Scientist: The target is a phage integrase N-terminal SAM-like domain-containing protein from Campylobacterales: MEVKKKLLDIVREKVRFKHYSISTERTYIHWIKHYIFFHNKKHPIEMGKIQIEEFLTYLAVEKHVAPTTQNQAFSAILFLYKEVLGIDLTNENIQALRAQERKHIPVVLTKDEVKKVIENINGIYNLLNFRT

The starting minibinder is: SPVKELVEFLSQFFYKDEIIELLLESLNEEEEELNEKGDIKGISKEDRERMLELIKSFKEYLKEQQQ

The predicted pose of the binder on its target:
């Protein structure tokens, strides 16, 4: 099996079927990738309101995105669920936290956290056949 | 290996080049955080510099894989 249609190919097809702009397509691809990457252990079909709220809150609190950017991410994720996965979440009361609930958390890494970062980097090397 | 598990998970959804792009973006963000936060309590200057060197080495490796 050389090539299997991936989730993002389906997203592109659905966006184009709806006649959305190239800019919208790029935006949706970006946010769908980051949503899946953020949760990284569950297929989106196993996720829902809670996971969407967690991601959108992360964007506001940790990444400090503007409300319009947060709304773009939300629209992209709703599109994924409705048009690609067949799950309509528009009637859910999904709300993101505002920036004023942001806590400025000092980045203080313990020795264990530093070790985990280094181990993750070394793991990437091994997985990609990097051997030094 | 957490990284192997991550790549296997992402491979369900994305092609190799897309996974590399995501990893590079994550490494860029980590690098910026380490450079722009100044001295970080609990991390020696040596450890911070080592982390930055490893990040840069990984980024270069990933870029070579993109061909």
């Amino acid at each position: 099996m050389e090539v299997k249609k991936k989730l993002l190919d389906i997203v592109r097809e659905k966006v184009r079927f709806k006649h959305y702009s190239i800019s919208t397509e790029r935006t949706y691809i970006h946010w769908i990738k980051h949503y899946i990457f953020f949760h990284n252990k569950k297929h989106p079909i196993e996720m829902g309101k809670i996971q969407i709220e967690e991601f959108l809150t992360y964007l506001a609190v940790e990444k400090h995105v503007a409300p319009t950017t947060q709304n773009q991410a939300f629209s992209a994720i709703l599109f994924l669920y409705k048009e690609v996965l067949g799950i309509d979440l528009t009637n859910e009361n999904i709300q993101a936290l505002r920036a004023q609930e942001r806590k400025h958390i000092p980045v203080v890494l313990t020795k264990d956290e530093v070790k985990k970062v280094i181990e993750n980097i070394n793991g990437i090397y091994n997985l990609l056949n990097f051997r030094t | 290996s957490p990284v192997k598990e991550l790549v296997e998970f992402l491979s369900q959804f994305f092609y190799k080049d897309e996974i590399i792009e995501l990893l590079l973006e994550s490494l860029n963000e980590e690098e910026e955080e380490l450079n722009e936060k100044g001295d970080i309590k609990g991390i020696s200057k040596e450890d911070r510099e080592r982390m930055l060197e490893l990040i840069k080495s990984f980024k270069e490796y990933l870029k070579e894989q993109q061909q």

Where do they meet?

Colleague: All structures and outcomes here are computed, not measured. The binder's first two helices and their connecting loop cover target L7, L8, I36 and F37, bordered by charged R12 and K33. Helix 3 lies along target V114 to F130. This design is our first baseline.

Scientist: How would a candidate carrying S57E fare?

Colleague: Likely on par with the baseline. This helix 3 serine hydrogen-bonds to target Y125, while glutamate finds no lasting partner, so that bond seems dispensable.

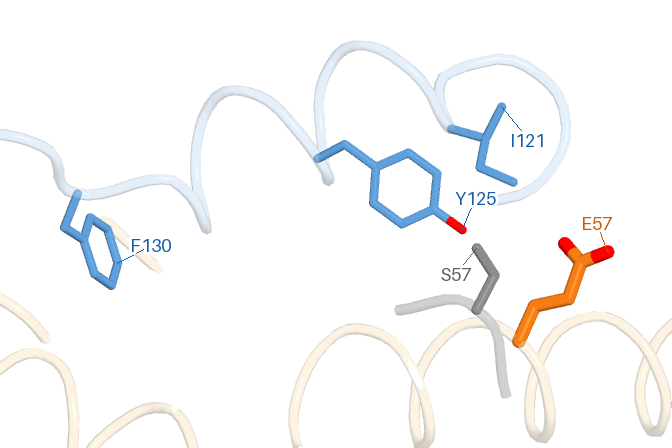
S57E near target I121, Y125 and F130, with the old side chain gray, the new orange and target residues blue. Only one of the repeated predictions is pictured each time, with dashes for its possible hydrogen bonds; a bond that most other predictions lack is treated as absent in the text.

Scientist: True or false: F14W, K41T and M51W together weaken binding.

Colleague: False, predicted binding barely shifts. Tryptophan at loop position 14 keeps phenylalanine's contacts with target L8, K33 and I36. Loop position 41 stays marginal, and helix 3's position 51 loses target V114 and I118 as the binder repositions.

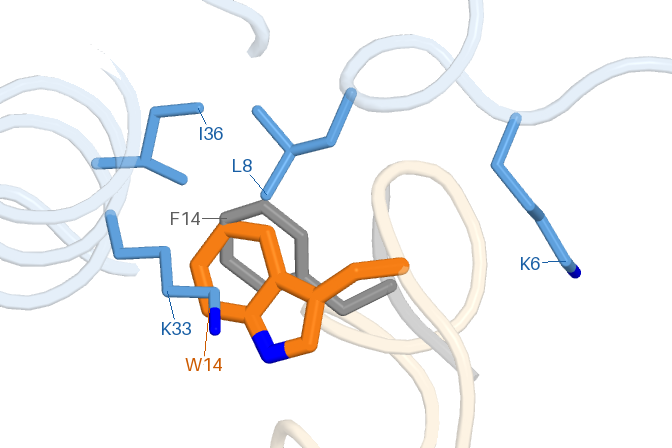
F14W with target K6, L8, K33 and I36.

Scientist: Assume K4F, F9L and L54F. Does binding drop?

Colleague: Yes, it's predicted to drop. In helix 1, K4 only grazed target L127, but F9 rested against target I36 and N40 to K42. Helix 3's L54 met target I118, I121 and Y125. The candidate has no reliable placement, so the cause is unclear.

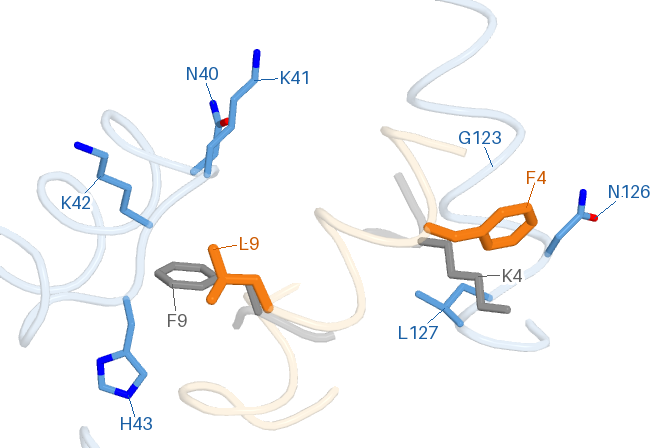
F9L and K4F with target N40 to H43, G123, N126 and L127.

Scientist: F14M alone: better, worse or tie?

Colleague: Better, by prediction, and it becomes the baseline. Methionine keeps target L8 and K33 but releases I36. Binder F13 gains a backbone hydrogen bond to target L8, and binder L22 reaches target H34. Perhaps a flexible hydrophobic chain lets the loop settle better than a ring does.

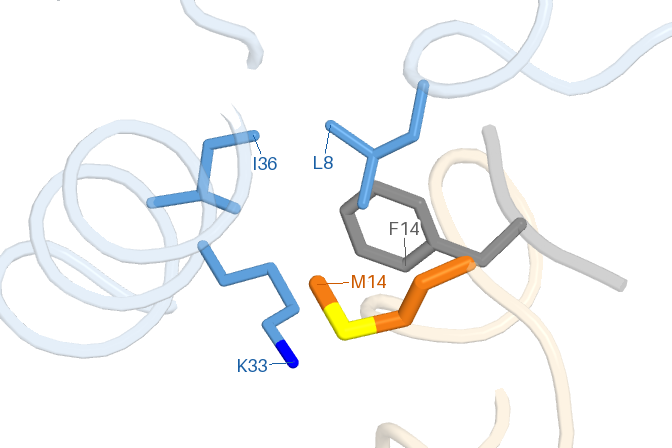
F14M with target L8, K33 and I36.

Scientist: What would R50N do?

Colleague: Probably leave binding level. The pose moves, but neither side chain at this helix 3 position holds on to the target.

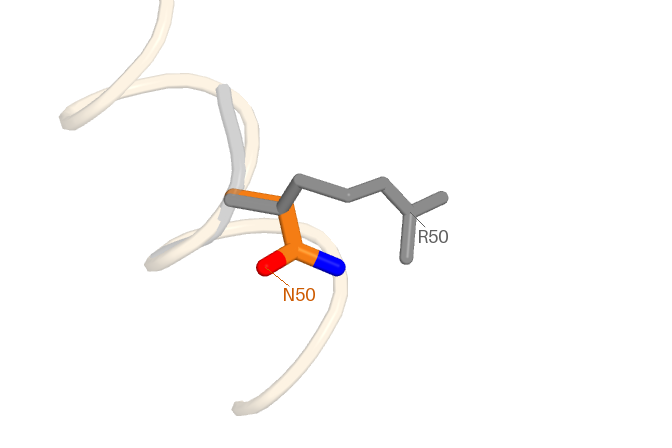
R50N, with the old binder overlaid on the new pose and no target residue close enough to draw.

Scientist: Is it true that E30D weakens binding?

Colleague: No, little change is predicted. In helix 2, glutamate skims target L109, while aspartate meets target I124 in a shifted pose. An acid presumably offers either hydrophobic residue little.

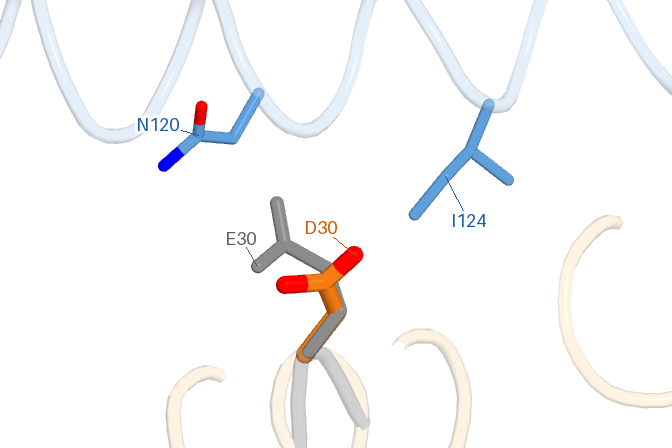
E30D with target N120 and I124.

Scientist: Suppose we introduce F9D and F13W. Does binding fall?

Colleague: Yes, a fall is predicted. At the end of helix 1, tryptophan preserves F13's contacts with target L7, I36, H43 and P44. Aspartate, though, gives up F9's hold on target N40 to K42, merely brushing N40. Losing that broad ring is the likelier cause, though it isn't isolated.

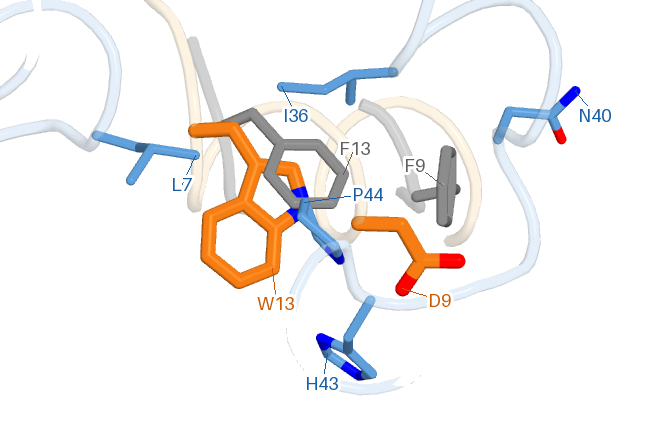
F13W and F9D with target L7, I36, N40, H43 and P44.

Scientist: How would you label Y15L?

Colleague: Worse, in the prediction. The loop tyrosine lies against target K6 and D9 and hydrogen-bonds to D9. Leucine retains only K6, suggesting that the ring's reach or its hydroxyl helps.

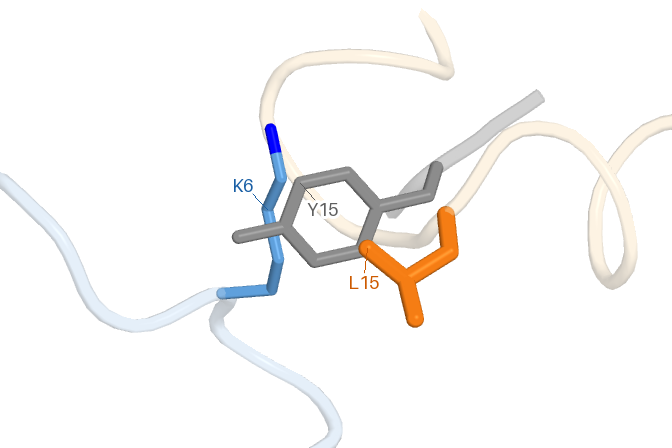
Y15L with target K6.

Scientist: Were the binder to carry V3I and Y61W, how would it compare?

Colleague: Likely about even. Helix 1's isoleucine adds target N120 to valine's contact with I124, and either aromatic in helix 3 meets target Y125. The extra bulk brings no evident benefit.

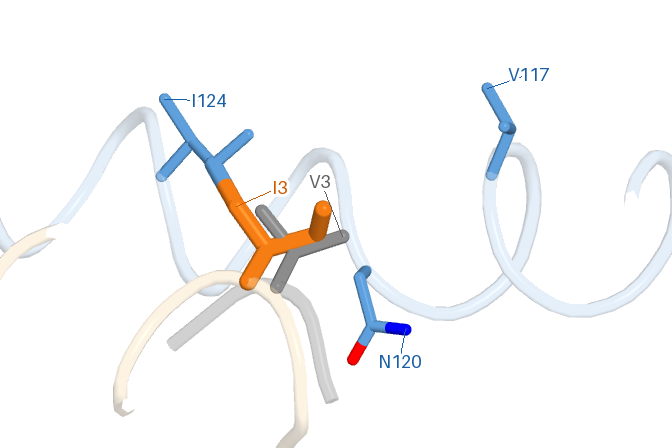
V3I with target V117, N120 and I124.

Scientist: True or false: P2A, L22F and D47E make a weaker binder.

Colleague: False, computed binding hardly moves. Helix 2's F22 touches target K33, H34 and F37, as leucine did. Helix 1's A2 picks up target F130, and helix 3's position 47 stays unengaged. New salt bridges to target K33 and K63 may offset binder Y15 losing target D9.

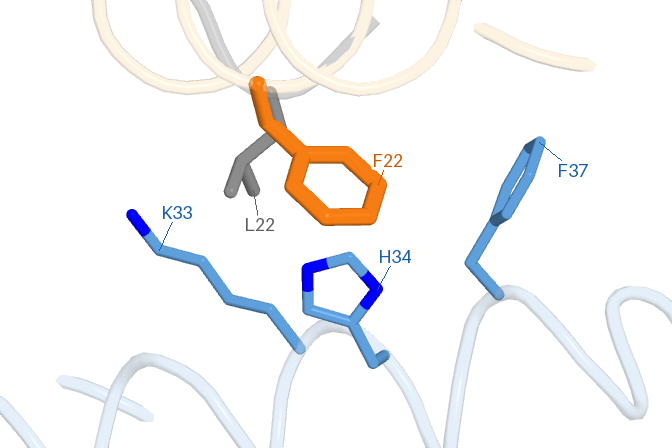
L22F with target K33, H34 and F37, in the P2A and D47E candidate.

Scientist: Assume L22F comes with V3I and L54V. Any drop?

Colleague: No, it's predicted to stay level. F22 keeps the same partners, position 3 loses target I124, and position 54 trades target I118 for L128. Exchanging one hydrophobic neighbour for another may change little.

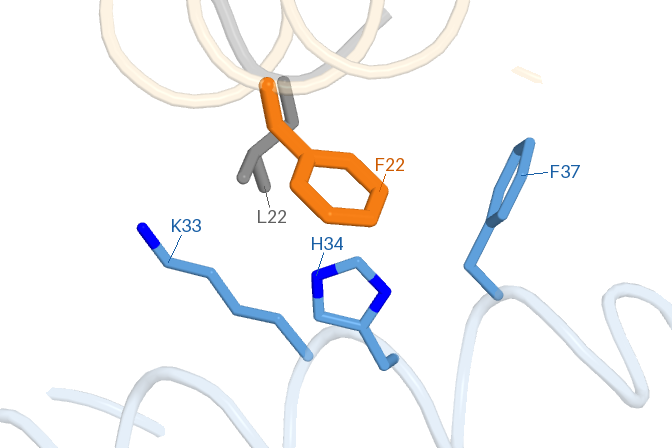
L22F with target K33, H34 and F37, in the V3I and L54V candidate.

Scientist: Better, worse or tie for L22F, D47E and M51Q?

Colleague: Predicted better, and all three enter the baseline. F22 again keeps its partners and E47 has none. Position 51 moves from target V114 to L128, while binder E18 gains a salt bridge to target K33 and binder E30 meets target I124. M51Q is the unfamiliar mutation and may encourage this repositioning, but it is never tested alone.

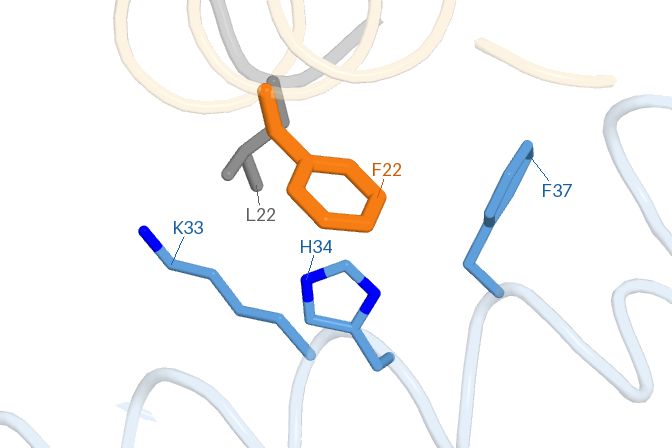
L22F with target K33, H34 and F37, in the D47E and M51Q candidate.

Scientist: How would M14Q with F58Y fare?

Colleague: Likely far worse, with no trustworthy pose. M14 sat against target L8 and K33, and helix 3's F58 against target L127 and F130. Both mutations put polar groups into largely hydrophobic contacts, so either could be responsible.

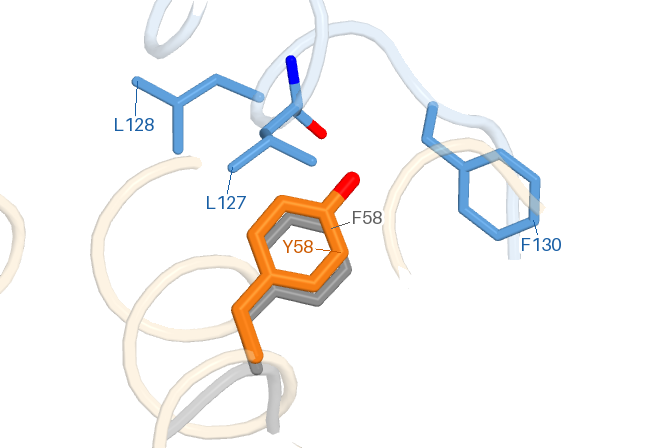
F58Y, overlaid on the baseline's pose, with target L127, L128 and F130.

Scientist: True or false: E33Q plus Q51T weakens binding.

Colleague: True, and the predicted loss is large. Helix 2's E33 forms a salt bridge with target K63 that neutral glutamine cannot make. Threonine also abandons Q51's contact with target L128 as the binder shifts. Either loss could matter.

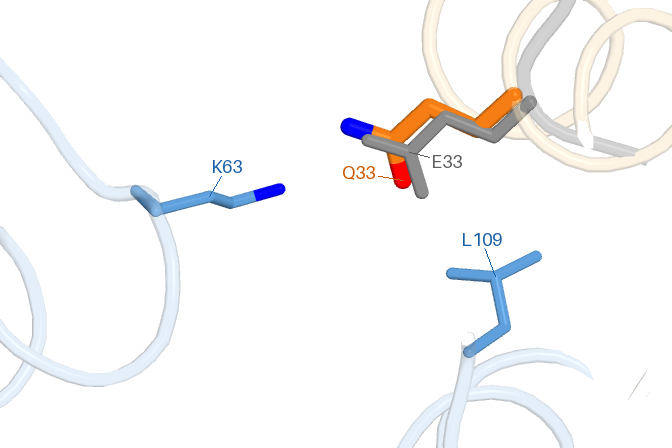
E33Q with target K63 and L109.

Scientist: Given E18D and E33P, should binding drop?

Colleague: Yes, it's predicted to drop sharply. In helix 2, aspartate keeps E18's salt bridges to target R12 and K33, though it no longer nestles against K33. Proline removes the bridge to target K63 and may distort the helix, making it the stronger suspect.

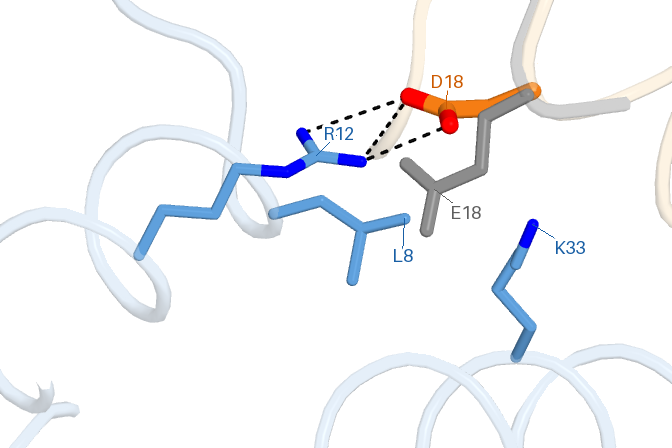
E18D with target L8, R12 and K33.

Scientist: Which label fits S26V with E30R?

Colleague: Better, as modelled, so both join the baseline. Helix 2's S26 scarcely reached target F37 and I124, whereas valine sits against both, plausibly filling a hydrophobic gap. Arginine keeps E30's contacts with target I124 and L128. Their separate contributions are unknown.

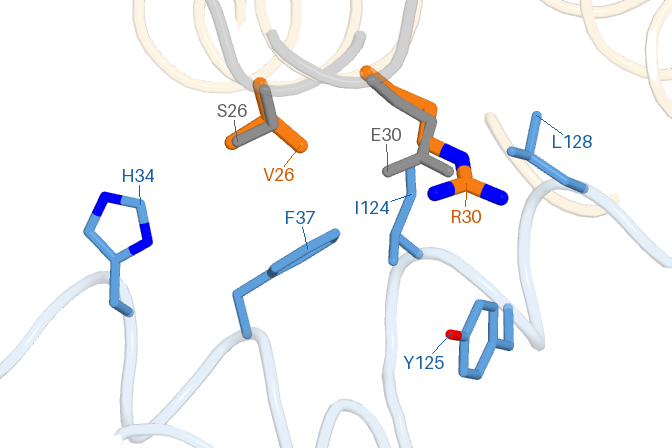
E30R and S26V with target H34, F37, I124, Y125 and L128.

Scientist: What if the binder carried P2A, L6N and E29D?

Colleague: Likely no real change. Position 2 swaps target F130 for L127, and helix 1's position 6 keeps L127 but loses target F37. Helix 2's position 29 stays unengaged. Binder L27 gains target L127, perhaps compensating.

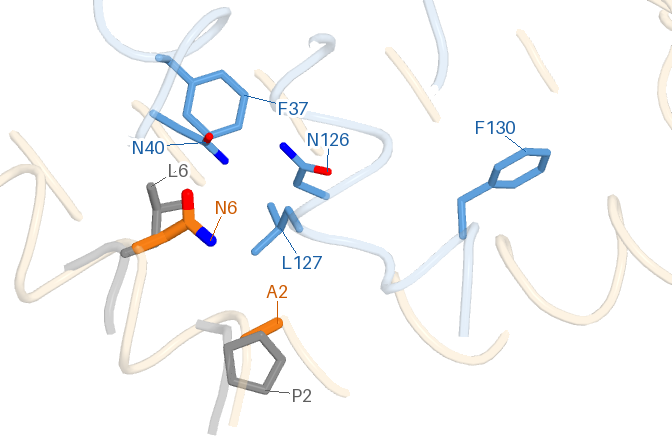
L6N and P2A with target F37, N40, N126, L127 and F130.

Scientist: True or false: F22G with E33A weakens binding.

Colleague: True, it's predicted to be much weaker. Glycine strips away the ring that covered target K33, H34 and F37, and may loosen helix 2. Alanine removes the salt bridge to target K63. The two effects can't be separated.

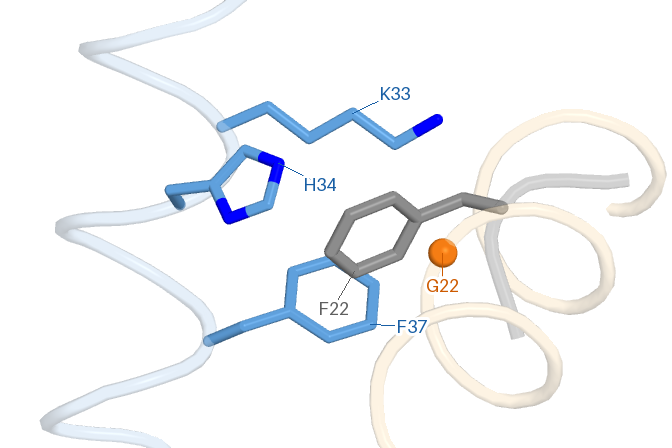
F22G with target K33, H34 and F37.

Scientist: Which design comes out best overall?

Colleague: The one carrying F14M, L22F, S26V, E30R, D47E and M51Q, predicted to bind far better than the start, with a confidently modelled interface: SPVKELVEFLSQFMYKDEIIEFLLEVLNEREEELNEKGDIKGISKEERERQLELIKSFKEYLKEQQQ

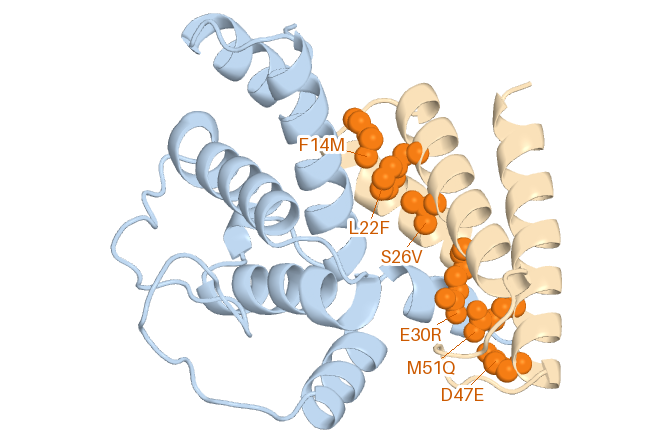
The final complex, with the target pale blue, the binder pale orange and side chains differing from the start as orange spheres.

Scientist: So what does this target want?

Colleague: The predictions favor a broad hydrophobic face with acids at its edges. On the binder, that means aromatic F9 and F13 around target I36, flexible M14 against target L8, and Y15 beside target K6. F22 and V26 cover target F37, while R30, Q51, L54 and F58 gather around target L128. E18 pairs with target R12 and K33, and E33 with target K63.

They argue against shrinking F9, replacing Y15 with leucine, putting glycine at 22, making 14 and 58 more polar together, or removing the charge at 33. Every candidate lacking E33 is predicted to be far worse, although each carries another mutation too. Of these warnings, only Y15L rests on a mutation tested alone.